Interviewer: A histidine in a proline-rich loop marks this site on the target, a protein-tyrosine-phosphatase from Stappia. The target sequence is: MTVNVLFLCDDNARLGPMAEAYLNADDGRSIRAFSAGLSPAPALAEGVARVLAAHGLVAEGLQPKSWQLFALPHAPVPDVVVGLSAAALAATRRVWPTHARLLDWCVGPHTTRLVGRDALRDAFHELRRRINLALEEGAFRPVALRQIA

The starting design, a 92-residue minibinder, is: SERERFLALFEFMGEALRRAAEGSEAAARQLEAFYNVNLRYFLDNPDDPPADRELVRRAIQEYERAEREGISAGALGEAVDALVREYKRANS

The two are predicted to dock like this:
């Protein structure tokens, strides 16, 4: 059973793509990660691809995209929604299935405040730390996982 | 309604195509994401009505043809609008 994890941010140019790339790097977890923003930027922020490459990750296939794609019918249904900005989860709370797990991480500087490679690298390390803890704690399992025979 | 929810896919696609035809690179990127996330994923579920699946299949074909042959976003938008009208007429 594959668990769908959606990372929500403001512009989907920095935090979301990095989290998506990191969580998807291990095919063996049966987790699919996606990311989206409230107001997607035209492109990934400068430096994101470089930070990812420095950690053996690729930016290919990552693009800023609207949360609305995941609210459309027949979209991948999130089992877990992770808010990376204060506004993103609140603005879309009523859209997600009632059984979806909502996590409010609100990590670090948001969107337009992440300037320079050091800030992006620091944000990536914080995202990685939080994702690793979430994996250890089973946060990326659906609430009803253990009820299935 | 389920039909209104299904047709929302094509309301999104139509709007993205209109904005791309006006030169929006952001809309073109959203259309590409929509194709990869929404259209292609739709056909992984065999339980949807055959008419809905056929409309999605035809829309995928038009998108892929447009990419392959360099068909404009405007012409693609007109083709998709025609598919939706045909679907609505047949399923009214």

How are its variants judged?

Designer: Every structure and outcome here is a computed prediction, with nothing measured in a lab.

Interviewer: What does Y41→F do, in the binder's second helix?

Designer: Predicted affinity increases. The tyrosine rests against target R32 and P76, and phenylalanine keeps both while adding A75. Losing the hydroxyl may let the ring settle against this nonpolar stretch of loop. F41 enters the working design.

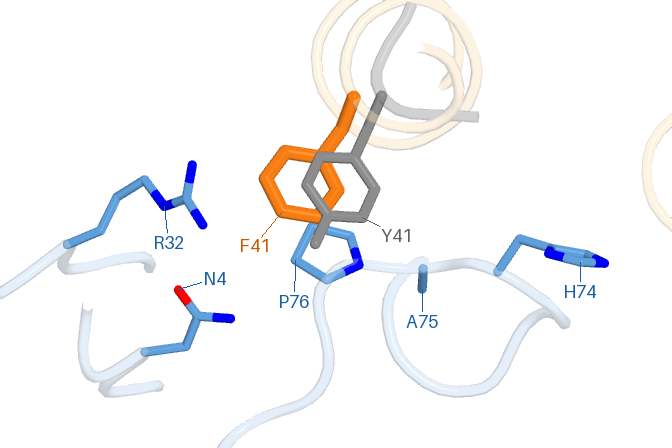
Y41→F beside target R32, A75 and P76, with the old side chain gray, the new one orange and target residues blue. Throughout, dashed lines are the polar contacts of just the one model drawn; some don't hold up in repeat predictions, and the text doesn't count them.

Interviewer: And F6→Y + F42→E?

Designer: That variant underperforms badly in silico. Binder F6, in the first helix, grazes target H74, while F42, in the second, lies against it. Afterward the binder has no reliable placement. Trading an aromatic neighbour of the histidine for a carboxylate could be costly, but neither replacement is tested alone.

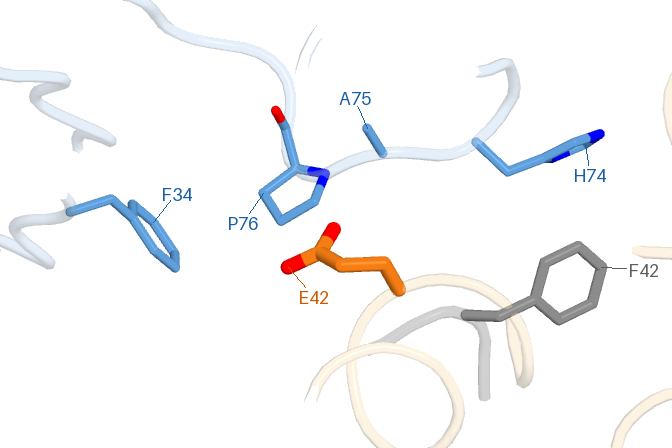
F42→E overlaid on the earlier design's pose, near target F34, H74, A75 and P76.

Interviewer: How about A8→M + N38→F?

Designer: The pair is predicted to bind far more weakly. In the working design, first-helix A8 touches target P73, and second-helix N38 hydrogen-bonds to the backbone of target L69. Both new side chains are bulkier and might crowd the loop, though the modelled complex is too uncertain to show it.

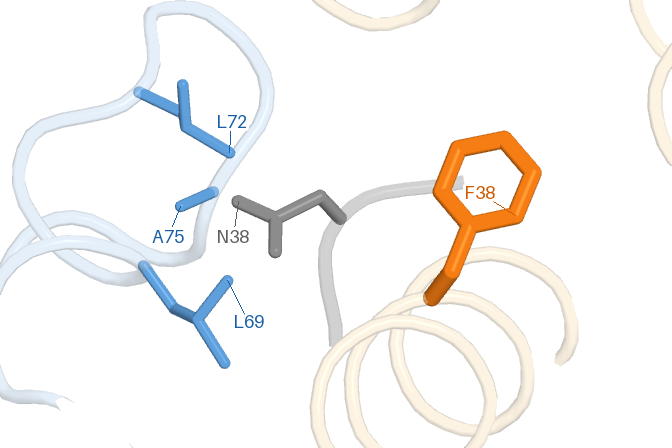
N38→F with target L69, L72 and A75.

Interviewer: What happens with F12→Q, in the first helix?

Designer: Predicted affinity decreases. The phenylalanine covers target L69 and L72, whereas glutamine only brushes L72. Binder L9 also loses its contact with target H74. A polar amide is probably a poor partner for those leucines, and F12 stays.

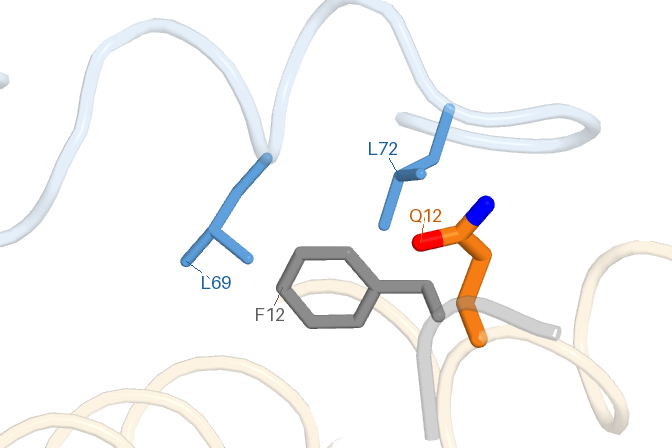
F12→Q next to target L69 and L72.

Interviewer: What about F6→I + N38→E?

Designer: Predicted affinity falls sharply. The light touch of binder F6 on target H74 and the bond from N38 to target L69 give way to an uncertain arrangement. A charged glutamate cannot donate a hydrogen bond to a backbone carbonyl as asparagine can, which may matter, but position 6 could contribute too.

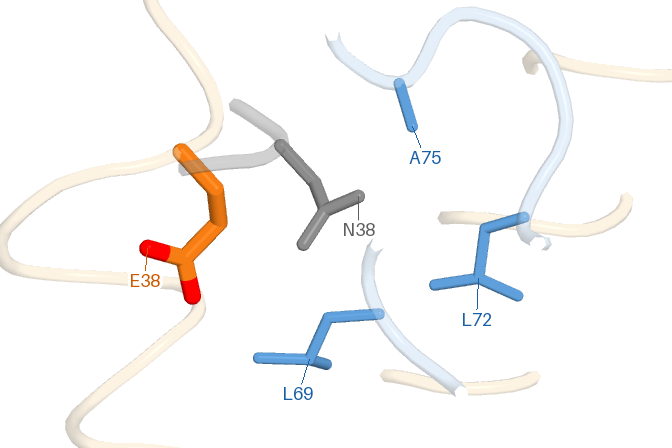
N38→E superimposed on the earlier design's pose, with target L69, L72 and A75.

Interviewer: And N38→I by itself?

Designer: It is predicted to bind much more weakly. Isoleucine's side chain cannot make the hydrogen bond to target L69, and no dependable pose emerges. Here position 38 alone accounts for the loss, perhaps through both the missing amide and the awkward fit of a branched side chain.

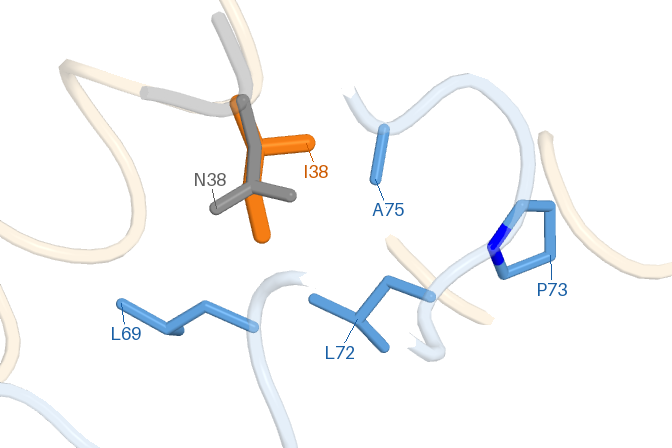
N38→I laid onto the earlier design's pose, among target L69, L72, P73 and A75.

Interviewer: How does Q30→T + F41→Y fare?

Designer: It underperforms by a wide margin in silico. Binder Q30, in the second helix, hydrogen-bonds to the backbone of target P64 and S66, while the shorter threonine holds no consistent contact. The ring at 41 keeps target R32 and P76 but exchanges A75 for target F34, and binder L9 leaves target H74. The lost bonds may contribute, though this pair cannot apportion the cost.

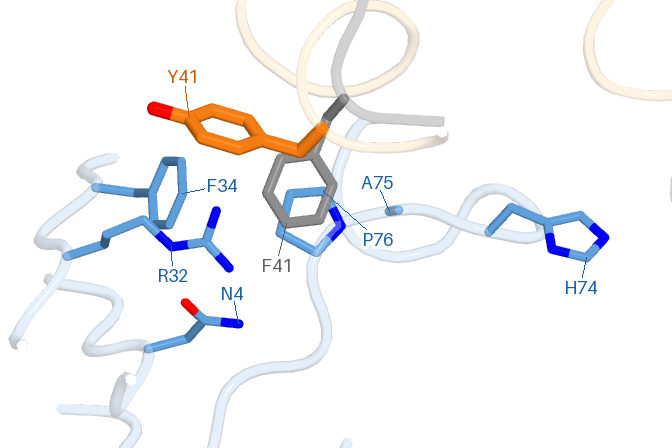
F41→Y with target R32, F34, A75 and P76.

Interviewer: What comes of F6→Y + N38→Y?

Designer: Much weaker binding is predicted. Where binder F6 skims target H74 and N38 bonds to target L69, the tyrosines cannot be placed with confidence. A large ring may be unable to reproduce asparagine's bonding geometry, although the effects of the replacements are not separated.

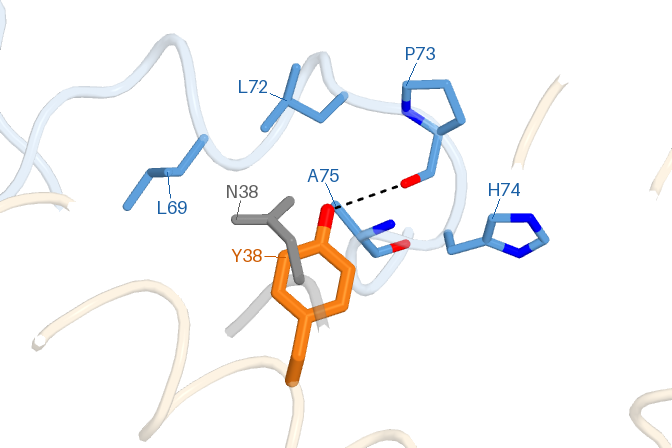
N38→Y alongside target L69, L72, P73, H74 and A75.

Interviewer: And E32→K, in the second helix?

Designer: This variant is predicted to bind more tightly. Glutamate and lysine both make only glancing contact with target Q63, so the contacts don't explain it. The charge reversal might act through longer-range electrostatics or on the binder's own helix. K32 joins F41 in the working design.

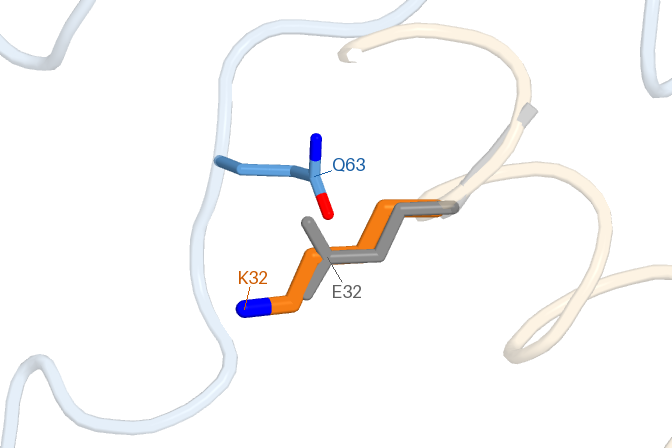
E32→K near target Q63.

Interviewer: What does R5→V do, in the first helix?

Designer: Predicted affinity drops steeply. The arginine lies along target P73, and with valine the binder finds no convincing position. A short, branched side chain probably lacks the reach to meet that proline.

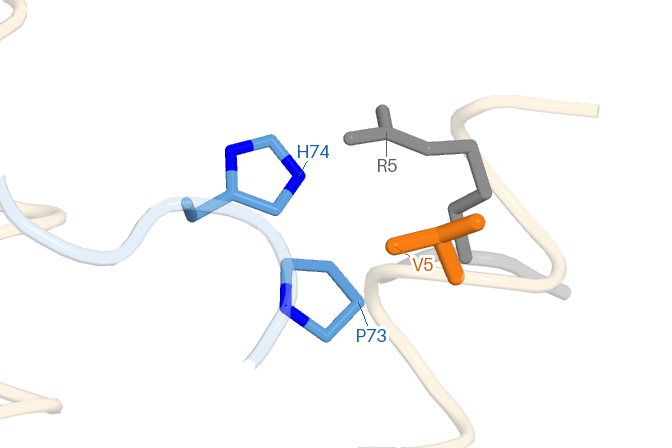
R5→V overlaid on the earlier design's pose, beside target P73 and H74.

Interviewer: How about F6→P?

Designer: It underperforms in silico. Either residue scarcely meets target H74, but contacts shift elsewhere. Binder R5 loses target P73 and Q30 loses its bond to target P64, although K32 now leans on target Q63. Proline lacks the backbone hydrogen that helices use for bonding, so it may distort the first helix.

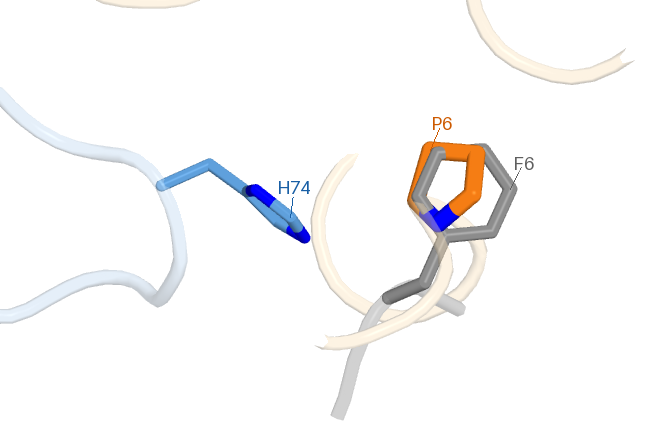
F6→P with target H74.

Interviewer: And F41→Y + D48→N?

Designer: Together they outperform the working design in silico. Here F41 touches target R32 and P76, while the tyrosine also meets target A75 and hydrogen-bonds to target N4, on a strand. Position 48, in a binder loop, only grazes target H74 before and after. Binder R5 gains contact with H74, and binder V37 with target F34. The hydroxyl may pay off once it has a partner, but phenylalanine is favored in the earlier direct comparison, so neither replacement earns sole credit. Both are carried forward with K32.

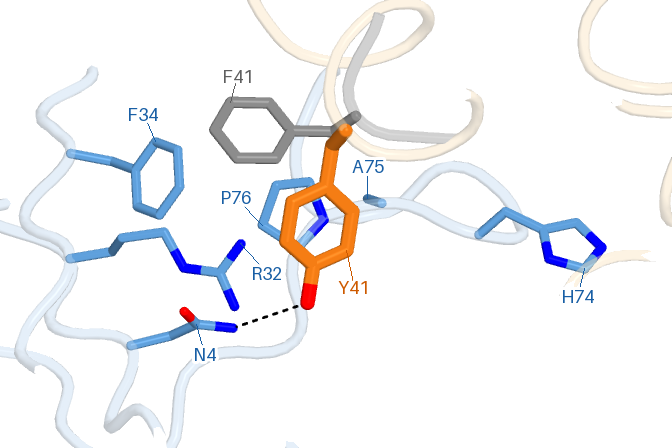
F41→Y among target N4, R32, F34, A75 and P76.

Interviewer: What happens with R5→D + A33→L?

Designer: There is a large decrease in predicted affinity. Binder R5 rests on target P73 and H74 and hydrogen-bonds to the histidine, while second-helix A33 nestles against target Q63 and K65. The variant yields no trustworthy pose. Aspartate is short and oppositely charged, and leucine may be too big, so either could be responsible.

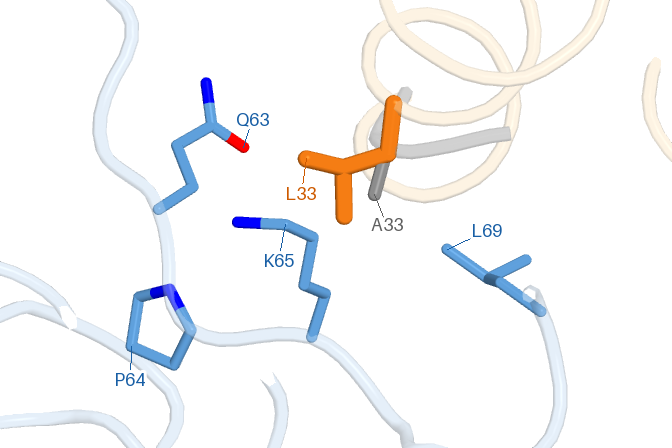
A33→L with target Q63, P64, K65 and L69.

Interviewer: What about Q30→T alone?

Designer: Predicted affinity is essentially unchanged. Glutamine bonds to the backbone of target P64 and S66 and lies against K65, whereas threonine merely brushes target L69. The contacts don't explain why giving all that up costs so little. Those bonds seem dispensable with K32 and N48 present, and the working design keeps Q30.

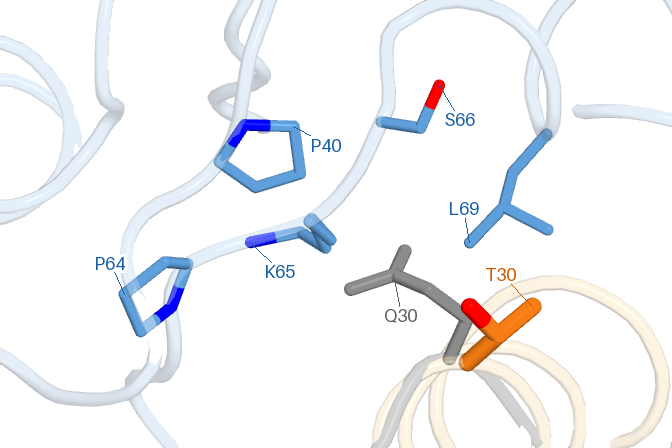
Q30→T near target P64, K65, S66 and L69.

Interviewer: And N38→M?

Designer: It is predicted to bind more weakly. Methionine trades the hydrogen bond to target L69 for packing against L69, F70, A75 and P76, and binder V37 loses target P76. The flexible chain finds room, but its broader contact apparently cannot make up for what asparagine supplies.

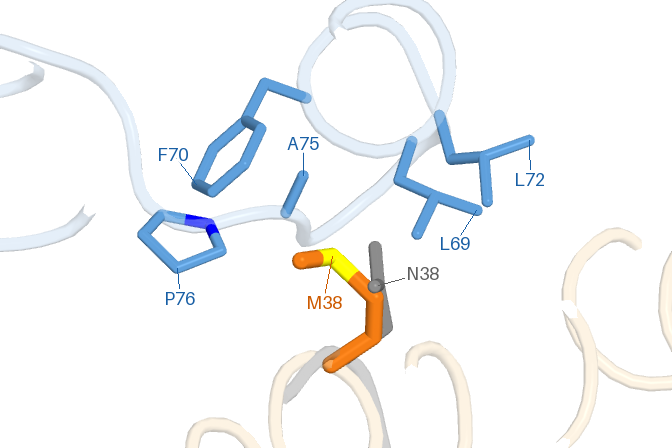
N38→M amid target L69, F70, L72, A75 and P76.

Interviewer: Which design ranks highest overall?

Designer: The one that differs from the start by E32→K + D48→N, with position 41 back at tyrosine. It is predicted to bind far more tightly than the starting design, and its interface is modelled with confidence. Its sequence is: SERERFLALFEFMGEALRRAAEGSEAAARQLKAFYNVNLRYFLDNPDNPPADRELVRRAIQEYERAEREGISAGALGEAVDALVREYKRANS

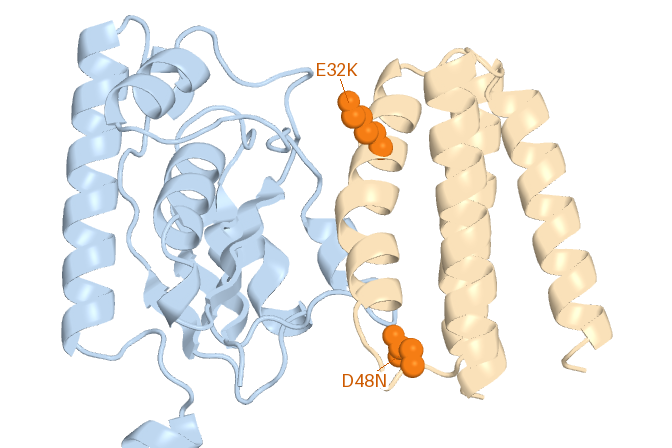
The whole final complex, with the target pale blue, the binder pale orange and the side chains that differ from the start as orange spheres.

Interviewer: So what does this target want from a binder?

Designer: The predictions favor a close fit around the target segment from L69 to P76. Binder position 38 prefers asparagine, a small amide that bonds to the target backbone, over every alternative tried. Position 5 favors a long arginine reaching target P73 and H74, and position 12 a hydrophobic ring over target L69 and L72. Position 41 suits an aromatic ring against target R32 and P76, with the hydroxyl's value depending on context.

Binder L9 and F42 flank target H74, and binder A33, F34 and V37 supply further nonpolar contact, though none is tested alone. At the edge, the predictions favor K32, and N48 together with Y41, while position 30 can tolerate threonine in that setting. They disfavor bulky or nonpolar replacements at 38, short side chains at 5, a polar one at 12, and proline at 6.